The starting design was a 63-residue minibinder of two helices, lying against a largely helical surface of a transporter from Burkholderiales. All structures and binding outcomes here were computed, and none was measured.

Target sequence: MSAQGQVQSAQLTAPEAFASVGDPASDKRSMVLGLRKSLSKARQGRLATELADAQCSAYRSQQRLGLRLASVETVAEQRGLADLMTPLKGALAAAESQLRQERQLLARQQATLQDVQNAFDARDRLQERLARAEQRQSYLSAHSPVEEAPLLPDAERAIADQARVTELSALLQADGGWDVSVAVGMRQGLSSGGQSAFASVALSRSFGEGASRAAAQQTGPLAARWLSEQQEGPLQKLQRTRDAVAGAFAAGQNLHQGLQQRRAALRETLHTVEGSETGMAARLARGLRVEILSLDAQLAESSAKQAYLSGWLAQNGGRP

Starting binder: SIYPEKLWEIFPELMSLRVKLFFKIQDGDEEKAFKLIEEIAEVQEEFIYYEKLLQEELKRLNS

The predicted pose of the binder on its target:
Amino acid sequence: MSAQGQVQSAQLTAPEAFASVGDPASDKRSMVLGLRKSLSKARQGRLATELADAQCSAYRSQQRLGLRLASVETVAEQRGLADLMTPLKGALAAAESQLRQERQLLARQQATLQDVQNAFDARDRLQERLARAEQRQSYLSAHSPVEEAPLLPDAERAIADQARVTELSALLQADGGWDVSVAVGMRQGLSSGGQSAFASVALSRSFGEGASRAAAQQTGPLAARWLSEQQEGPLQKLQRTRDAVAGAFAAGQNLHQGLQQRRAALRETLHTVEGSETGMAARLARGLRVEILSLDAQLAESSAKQAYLSGWLAQNGGRP
Amino acid sequence: SIYPEKLWEIFPELMSLRVKLFFKIQDGDEEKAFKLIEEIAEVQEEFIYYEKLLQEELKRLNS
């Protein structure tokens, strides 16, 4: 809003862009004035049209970049779920077999009700996990096809498109024009940015006081709320995403190490128990095998996520 | 998601309206210029609405 008051005042006395078309006796002079205005208007019109086209291109390249940046962790999750499904179904099948086995042993008085209940609880937990994974996978598949090409070309395209907008805006302003198209187009972003209604601000530079004042009054509150600070540049967005993905990768490595340690501990216990021929050792071994299969599924999921994030960092961040 | 495609549909319309407004201002046609300003405001509100929906969808996908 701040520039609007000065622009409106400067345009208060600009009735001169308008030539009257009068009676036949004066048409010759009106035609000559109209012709000069038409040639100036034609050049300004071409610049305005080219600027609008450039703004559409800049919006598309910036939106494309923003959507691709926002989807990285979603794709990582999709890759993890894809590798989770088969081993998780295998773990569930093993838990179902374990449950049947414990029921048979109970019938022969070689297992307790607690053994059957433990097997039932393990099967139910895996069944719930599988159902949740399938629901999440279906949801993500419905919402997020993602292109895997490098992001730097998209960032470079967004920079080039914005540079063209800036160039055309400067040419139009130098031609005594207006900055309507610069104000409206430059505030598009995916981060926290709102949309700007700068159209009314720029209009006050080219119009009489009445039109400029009315435009400012209709859009002033919107412009004030959306006249926001700096817009983050394409390279800054890419760097922020690199940092976020690097953090997610590091966190995923820590999770993976924890899962590996737990599986190693269970495998050691299983090895010890398999050396015993007692009925208690056999029951413990059967439970451990199911739990190890569950951890194998979680490790497959974690490995797929880490592989994607590592590959993304190598492609887009310069370091795995 | 339908919101990126909807925004692609709206943004060129907004730019086209701004070019039309530029010509009405050059012609000194105050009445038509004010009508275009009102139309631009309506299209901008529609754009902001779908932009908000897109941001909400992206948050749900990443949570």
């Amino acid at each position: 809003m701040s520039a609007q008051g000065q622009v409106q005042s400067a345009q208060l006395t600009a009735p001169e862009a308008f030539a009257s078309v009068g009676d036949p006796a004066s048409d010759k002079r009106s035609m000559v004035l109209g012709l000069r205005k038409s040639l100036s208007k034609a050049r300004q019109g071409r610049l305005a049209t080219e600027l609008a086209d450039a703004q559409c291109s800049a919006y598309r390249s910036q939106q494309r970049l923003g959507l691709r940046l926002a989807s990285v962790e979603t794709v990582a999750e999709q890759r993890g779920l894809a590798d989770l499904m088969t081993p998780l179904k295998g773990a569930l099948a093993a838990a179902e077999s374990q449950l049947r086995q414990e029921r048979q042993l109970l019938a022969r008085q070689q297992a307790t009700l607690q053994d059957v209940q433990n097997a039932f609880d393990a099967r139910d937990r895996l069944q719930e996990r599988l159902a949740r994974a399938e629901q999440r996978q279906s949801y993500l598949s419905a919402h997020s096809p993602v292109e895997e090409a490098p992001l730097l070309p998209d960032a470079e395209r967004a920079i080039a498109d914005q540079a063209r907008v800036t160039e055309l805006s400067a040419l139009l302003q130098a031609d005594g024009g207006w900055d309507v198209s610069v104000a409206v187009g430059m505030r598009q972003g995916l981060s926290s940015g709102g949309q700007s209604a700068f159209a009314s601000v720029a209009l006050s530079r080219s119009f009489g006081e009445g039109a400029s004042r009315a435009a400012a009054q209709q859009t002033g509150p919107l412009a004030a709320r959306w006249l926001s600070e700096q817009q983050e540049g394409p390279l800054q967005k890419l760097q922020r995403t690199r940092d976020a993905v690097a953090g997610a990768f590091a966190a995923g490595q820590n999770l993976h190490q924890g899962l590996q340690q737990r599986r190693a501990a269970l495998r050691e216990t299983l090895h010890t128990v398999e050396g015993s021929e007692t009925g208690m050792a056999a029951r413990l071994a059967r439970g451990l095998r199911v739990e190890i299969l569950s951890l194998d599924a979680q490790l497959a999921e974690s490995s797929a996520k880490q592989a994607y994030l590592s590959g993304w960092l190598a492609q887009n961040g310069g370091r795995p | 998601s339908i919101y990126p495609e909807k925004l692609w549909e709206i943004f060129p319309e907004l730019m086209s309206l701004r070019v039309k407004l530029f010509f009405k201002i050059q012609d000194g046609d105050e009445e038509k210029a004010f009508k275009l300003i009102e139309e631009i405001a309506e299209v901008q509100e529609e754009f902001i609405y779908y932009e908000k929906l897109l941001q909400e969808e992206l948050k749900r996908l990443n949570s």

Along the binder's first helix, W8, F11, P12 and M15 covered the target's stretch from A52 to Q63, while F22, F23, Q26 and D27 met the stretch from K41 to A48. The second helix laid F47 against target Y59, L54 against target L67, and L61 against target Y139 and H143. Each design was built from the best so far, the incumbent.

The first design was F11W/D27L. Binder F11 had rested on target Q55, C56 and Y59, and D27 had formed a salt bridge with target K41. The binder bearing these swaps was predicted to stick far worse than the incumbent. No reliable pose emerged. The larger indole may have crowded its site, or the lost charge pair may have mattered.

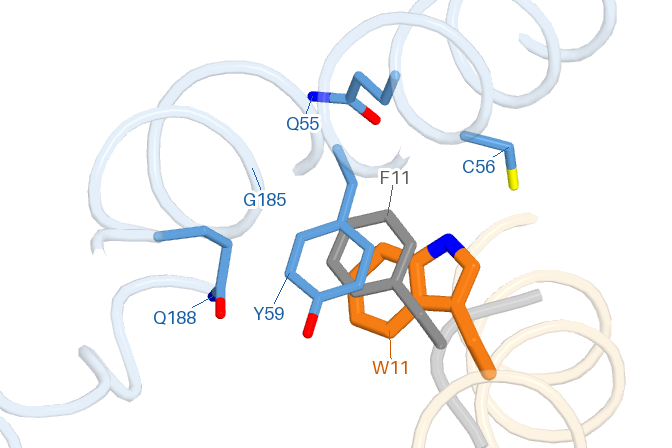
F11W overlaid on the earlier pose, with the old side chain gray, the new one orange and target residues, including Q55, C56 and Y59, blue. Here and below, any dashes link polar atoms that lie close in one sampled model; the discussion ignores those that don't recur across predictions.

In F34Q/Q44E, binder F34 had lacked a steady contact, and binder Q44 had only grazed target V184 and A199. Per the model, binding moved upward, and this design became the incumbent. In a shifted pose, E44 lay against target T219 and hydrogen-bonded to the backbone of G220, while Q34 stayed free. A carboxylate is a good hydrogen-bond acceptor, but either swap could have supplied the gain.

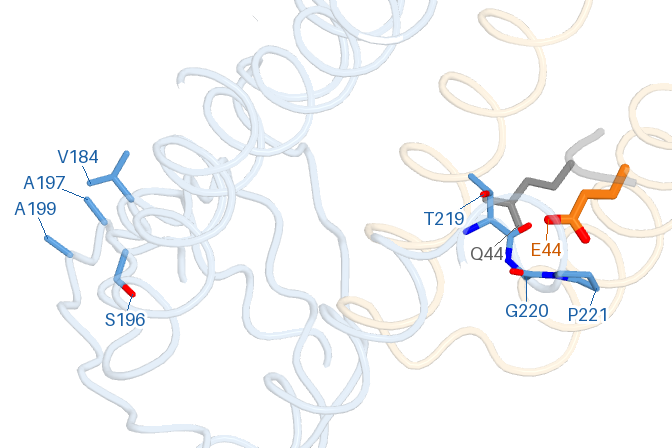
Binder Q44E near target T219, G220 and P221.

P4V/E57I replaced a proline touching target L67 and a glutamate hydrogen-bonded to target H143. The pair made a far poorer predicted binder, with no dependable placement. Isoleucine cannot keep that side-chain bond, and valine lacks proline's backbone constraint, so either loss was a plausible cause.

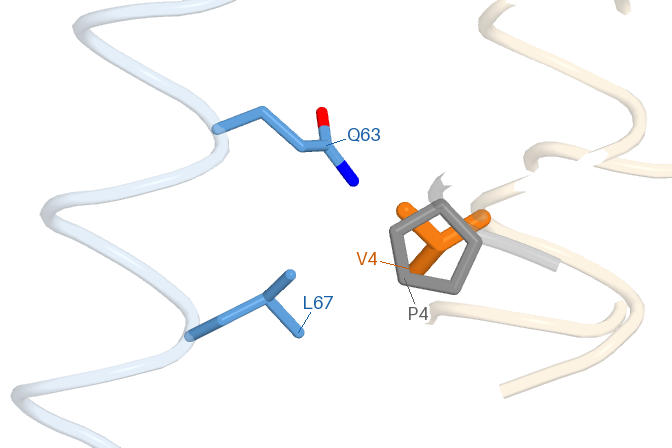
P4V beside target Q63 and L67.

Before P12Q/I48M, binder P12 had leaned on target C56, and I48 had brushed target P221. The computed effect on binding was an improvement, and both swaps were carried forward. Q12 still touched C56, and M48 had no steady partner. As the pose moved, binder P4 and N62 gained hydrogen bonds to target Q63 and T74, respectively, while W8 left Q63. Removing a proline may have regularized the first helix, although that swap was not tested alone.

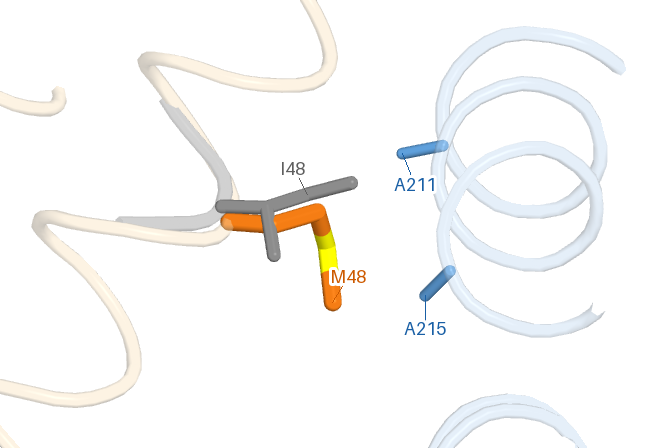
I48M near target A211 and A215, with the old binder overlaid on the new pose.

R18A/Q26R changed an arginine by then without steady contacts and a glutamine hydrogen-bonded to target Q44 and the backbone of K41. With these swaps, the complex was expected to be far less stable than the incumbent's. The binder found no settled position. Disturbing the glutamine's bonds was one possible cause; the contacts suggested none for R18A.

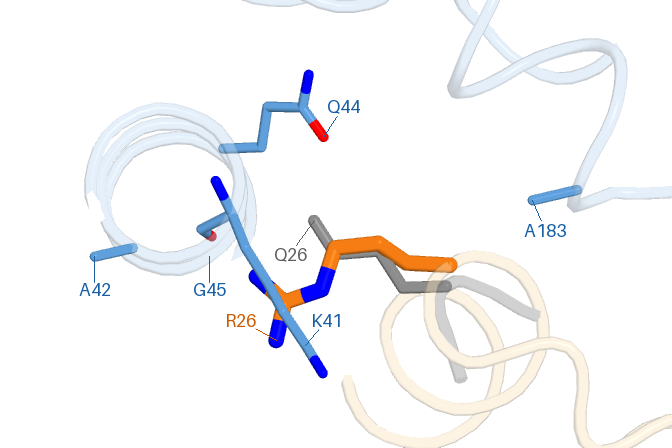
Q26R overlaid on the earlier pose near target K41, Q44 and G45.

R18S/Q34N shortened two binder side chains, neither in steady contact with the target. This binder was predicted to hold far worse than the incumbent. It could not be placed reliably, and the contacts did not explain why. Serine and asparagine both favor helices less than the residues they replaced, which may have contributed.

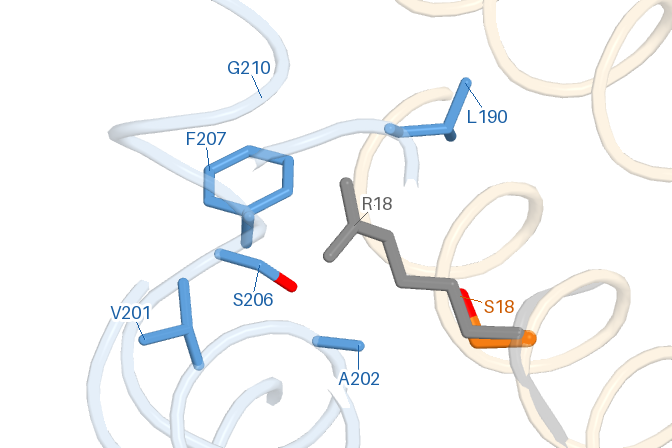
R18S overlaid on the earlier pose near target V201, S206 and F207.

F11P/R60D altered the ring on target Q55, C56 and Y59, along with binder R60, which had touched target Y139 and bonded through its backbone to R136. Modelled binding moved sharply downward, leaving no trustworthy pose. Proline probably sacrificed the aromatic packing and strained the helix, though the charge reversal could also have hurt.

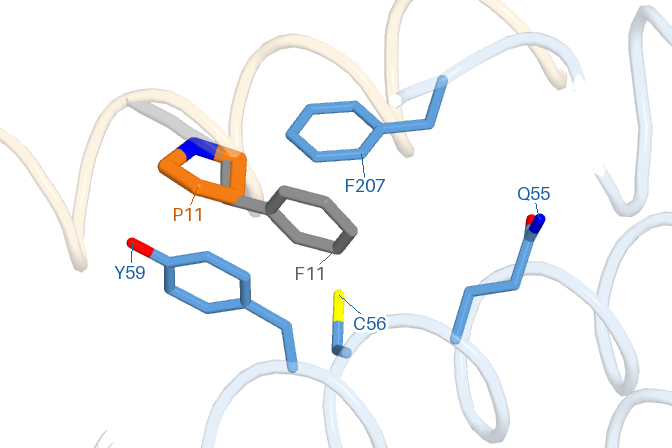
F11P overlaid on the earlier pose at target Q55, C56 and Y59.

E44L/E51A removed two binder glutamates, neither with a lasting target contact in the incumbent's pose. The swaps made a much poorer predicted binder, without a clear docking position. Lost contacts could not account for this, but the second helix may have needed its polar surface.

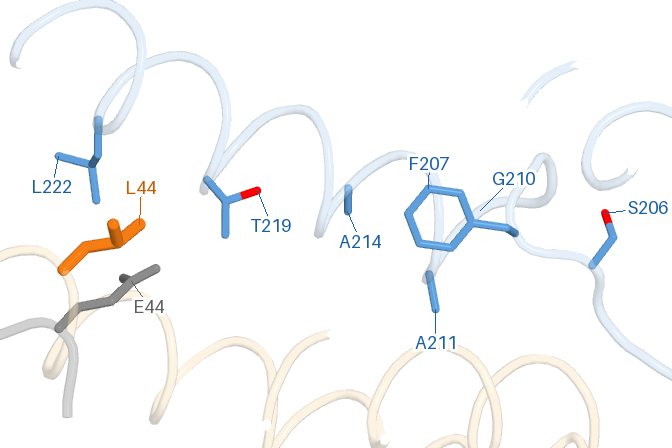
E44L near target F207, A211 and T219.

In R18Y/F23L, binder R18 had lacked a steady partner, while F23 had lain over target G45. The computed effect was a large reduction in binding, and no pose was credible. Glycine leaves room for a flat ring to approach a helix, a fit that branched leucine may have lost. The bulky tyrosine could equally have been responsible.

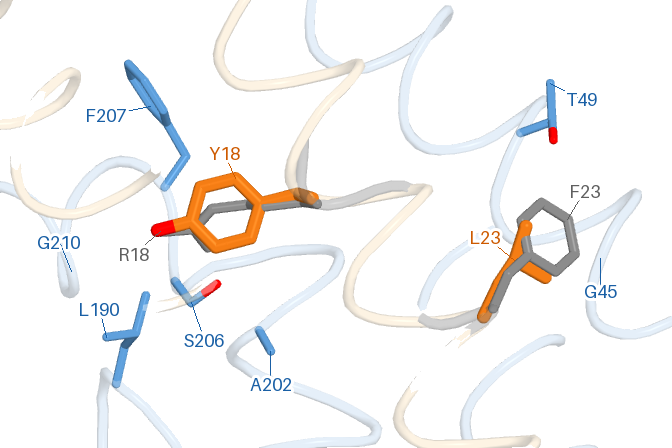
R18Y/F23L overlaid on the earlier pose near target G45, T49 and F207.

Q26E/Q34E made acids of the glutamine bonded to target K41 and Q44 and of the uninvolved binder Q34. The complex was expected to be about as stable as before, so the incumbent stayed. In a shifted pose, E26 hydrogen-bonded to target W178 and formed a salt bridge with R205, while E34 remained free. The new polar contacts apparently only compensated for the old.

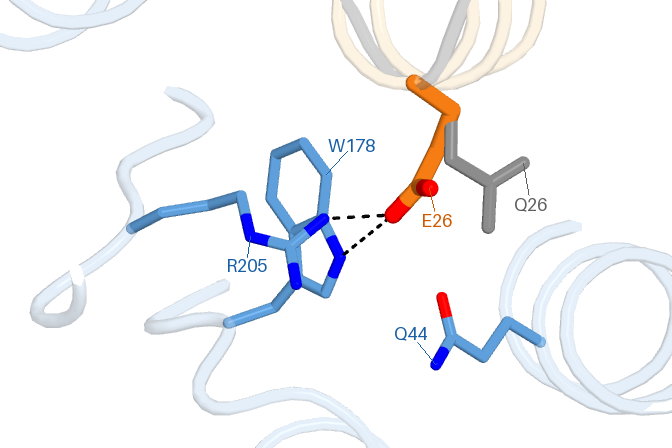
Q26E with target Q44, W178 and R205, the old binder overlaid on the new pose.

Q12K/Q26R put positive charges where binder Q12 had touched target C56 and Q26 had bonded to target K41 and Q44. This binder was predicted to stick about as well as the incumbent and was not retained. K12 kept the C56 contact, and R26 kept the backbone bond to K41 but lost target Q44. Tolerance of Q26R here pointed toward R18A as the likelier cause of the earlier drop.

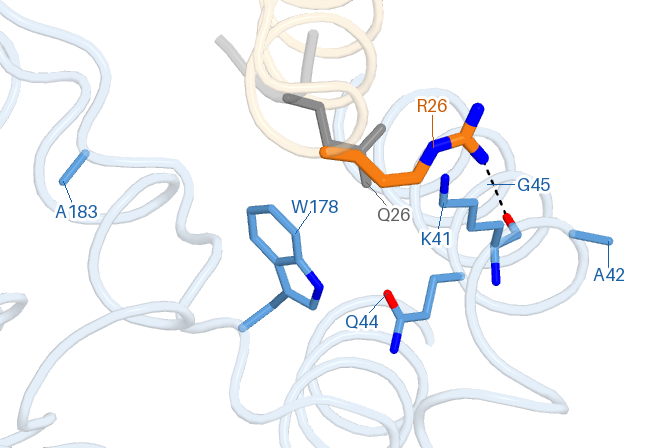
Q26R beside target K41, Q44 and W178.

F11H/F23Q placed polar groups where binder phenylalanines had covered the target's Q55, C56 and Y59 patch and its G45. Per the model, binding fell steeply, with no convincing pose. One or both sites probably needed a nonpolar ring.

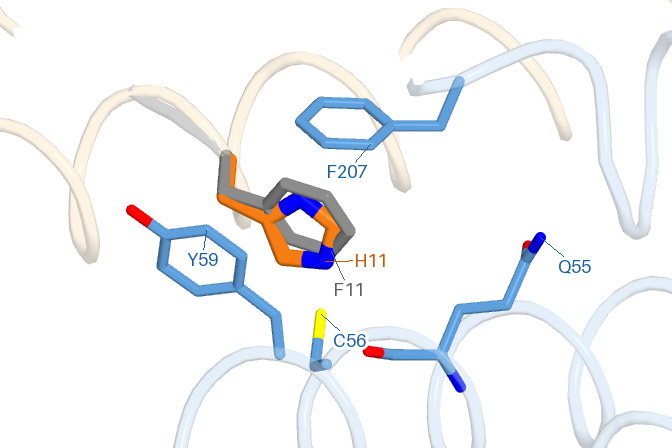
F11H overlaid on the earlier pose at target Q55, C56 and Y59.

F11I/E44I substituted isoleucine for the ring on that same patch and for a glutamate lacking steady contacts. The pair made a far poorer predicted binder that could not be positioned with confidence. Hydrophobicity alone may have been insufficient at binder position 11, or position 44 may have needed to stay polar.

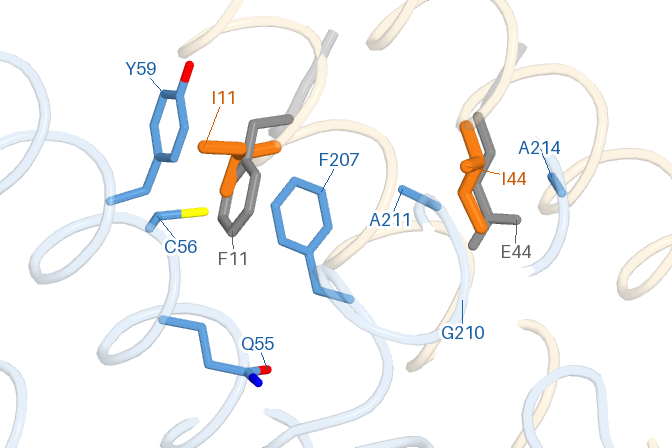
F11I/E44I overlaid on the earlier pose near target C56, Y59 and F207.

In W8M/R18Q, binder W8 had rested against target Y59 and R60, while R18 had no persistent contact. The computed effect on binding was neutral, and the incumbent remained. After a pose shift, M8 touched target C56, Y59 and R60, and Q18 hydrogen-bonded to target Q55 while touching V180 and V201. Flexible methionine seemed able to stand in for the indole. Glutamine, unlike alanine, serine or tyrosine, perhaps preserved enough of arginine's long, flexible, polar character.

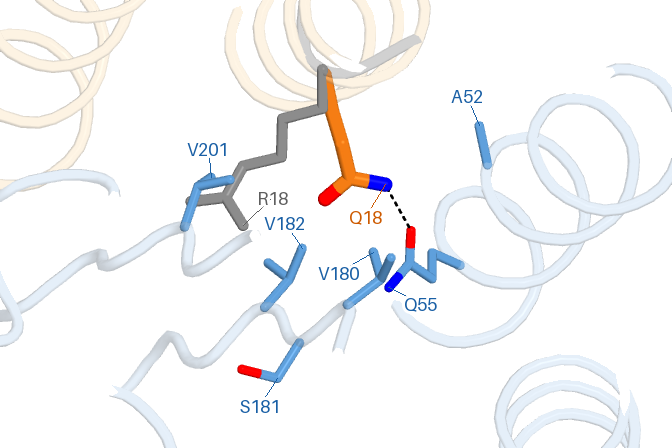
R18Q with target Q55, V180 and V201, the old binder overlaid on the new pose.

E45R/R60Y changed a binder glutamate without steady contacts and the arginine that met target R136 and Y139. The complex was expected to be about as stable as the incumbent's, and neither swap was kept. R45 stayed free, and Y60 retained both contacts despite a pose shift. The bond to R136 used the binder's backbone, which probably made the side chain easier to replace.

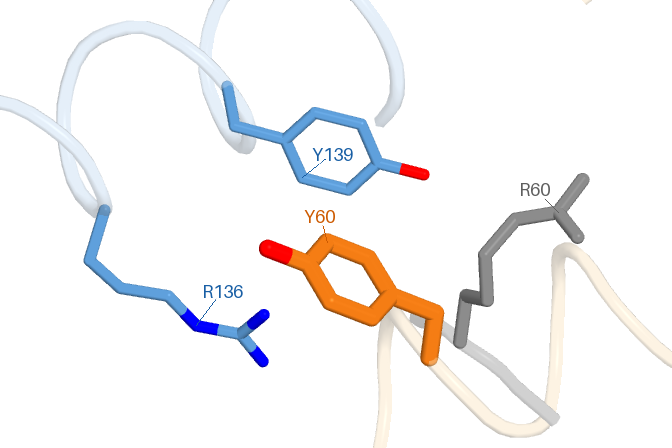
Binder R60Y against target R136 and Y139.

F11A/F23W shrank the side chain on target Q55, C56 and Y59 and enlarged the one over target G45. This binder was predicted to stick far worse than the incumbent, and its placement was unresolved. Alanine likely left a gap, while tryptophan may have been too large for its site.

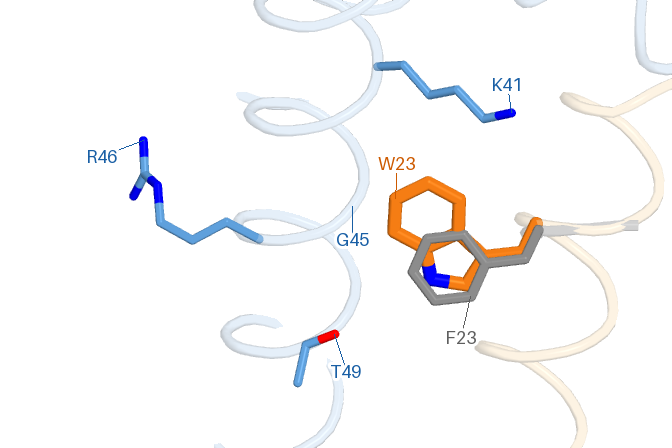
F23W overlaid on the earlier pose near target G45, R46 and T49.

In P4M/F11L, binder P4 had touched target L67 and bonded through its backbone to Q63, and F11 had covered target Q55, C56 and Y59. Modelled binding moved far downward, with no reliable pose. Leucine may have been unable to reproduce the flat ring's fit, although loss of the proline could not be excluded.

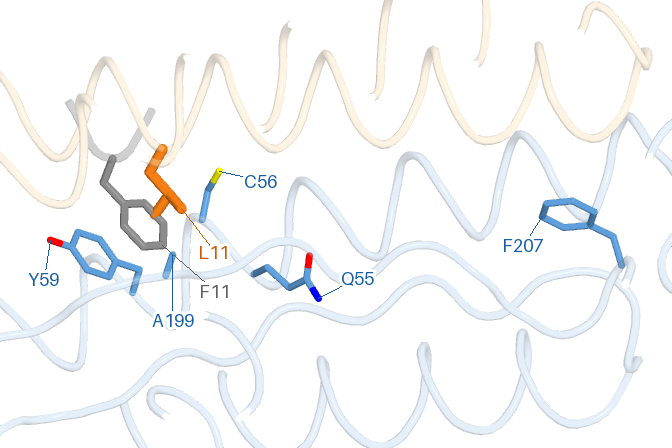
F11L at target Q55, C56 and Y59.

The best design overall was therefore P12Q/F34Q/Q44E/I48M. It had a confidently modelled interface and was predicted to bind far better than the start.

Final binder: SIYPEKLWEIFQELMSLRVKLFFKIQDGDEEKAQKLIEEIAEVEEEFMYYEKLLQEELKRLNS

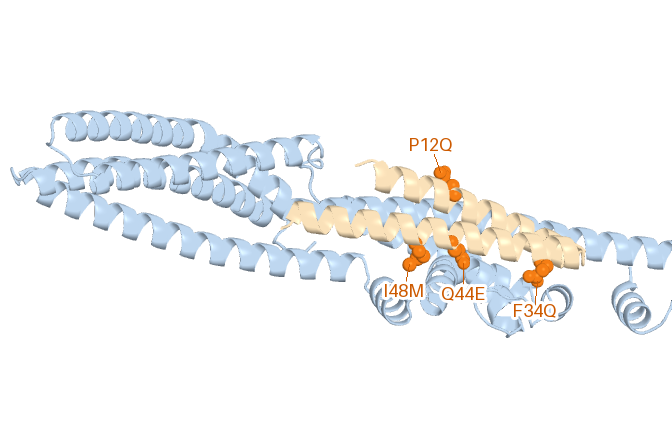
The final complex, with the target pale blue, the binder pale orange and side chains that differ from the start as orange spheres.

For this target, the predictions favored a first helix presenting F11 to the target's Q55, C56 and Y59, with M15 beside it, F22 against target A48 and F23 over target G45. They also favored P4 against target L67, and glutamine or lysine at binder position 12. On the second helix, F47 and L54 supplied nonpolar packing, E57 bonded to target H143, and binder residues 60 to 62 engaged target T74, R136 and Y139. There was room for tryptophan or methionine at binder position 8, long polar residues of either charge at 26, and arginine or tyrosine at 60.

The predictions argued against replacing binder P4, F11 or F23, putting a small or aromatic residue at 18, or making 44 hydrophobic. Because every swap had a partner, each of these cautions remained an inference, with the case for keeping F11 the best supported.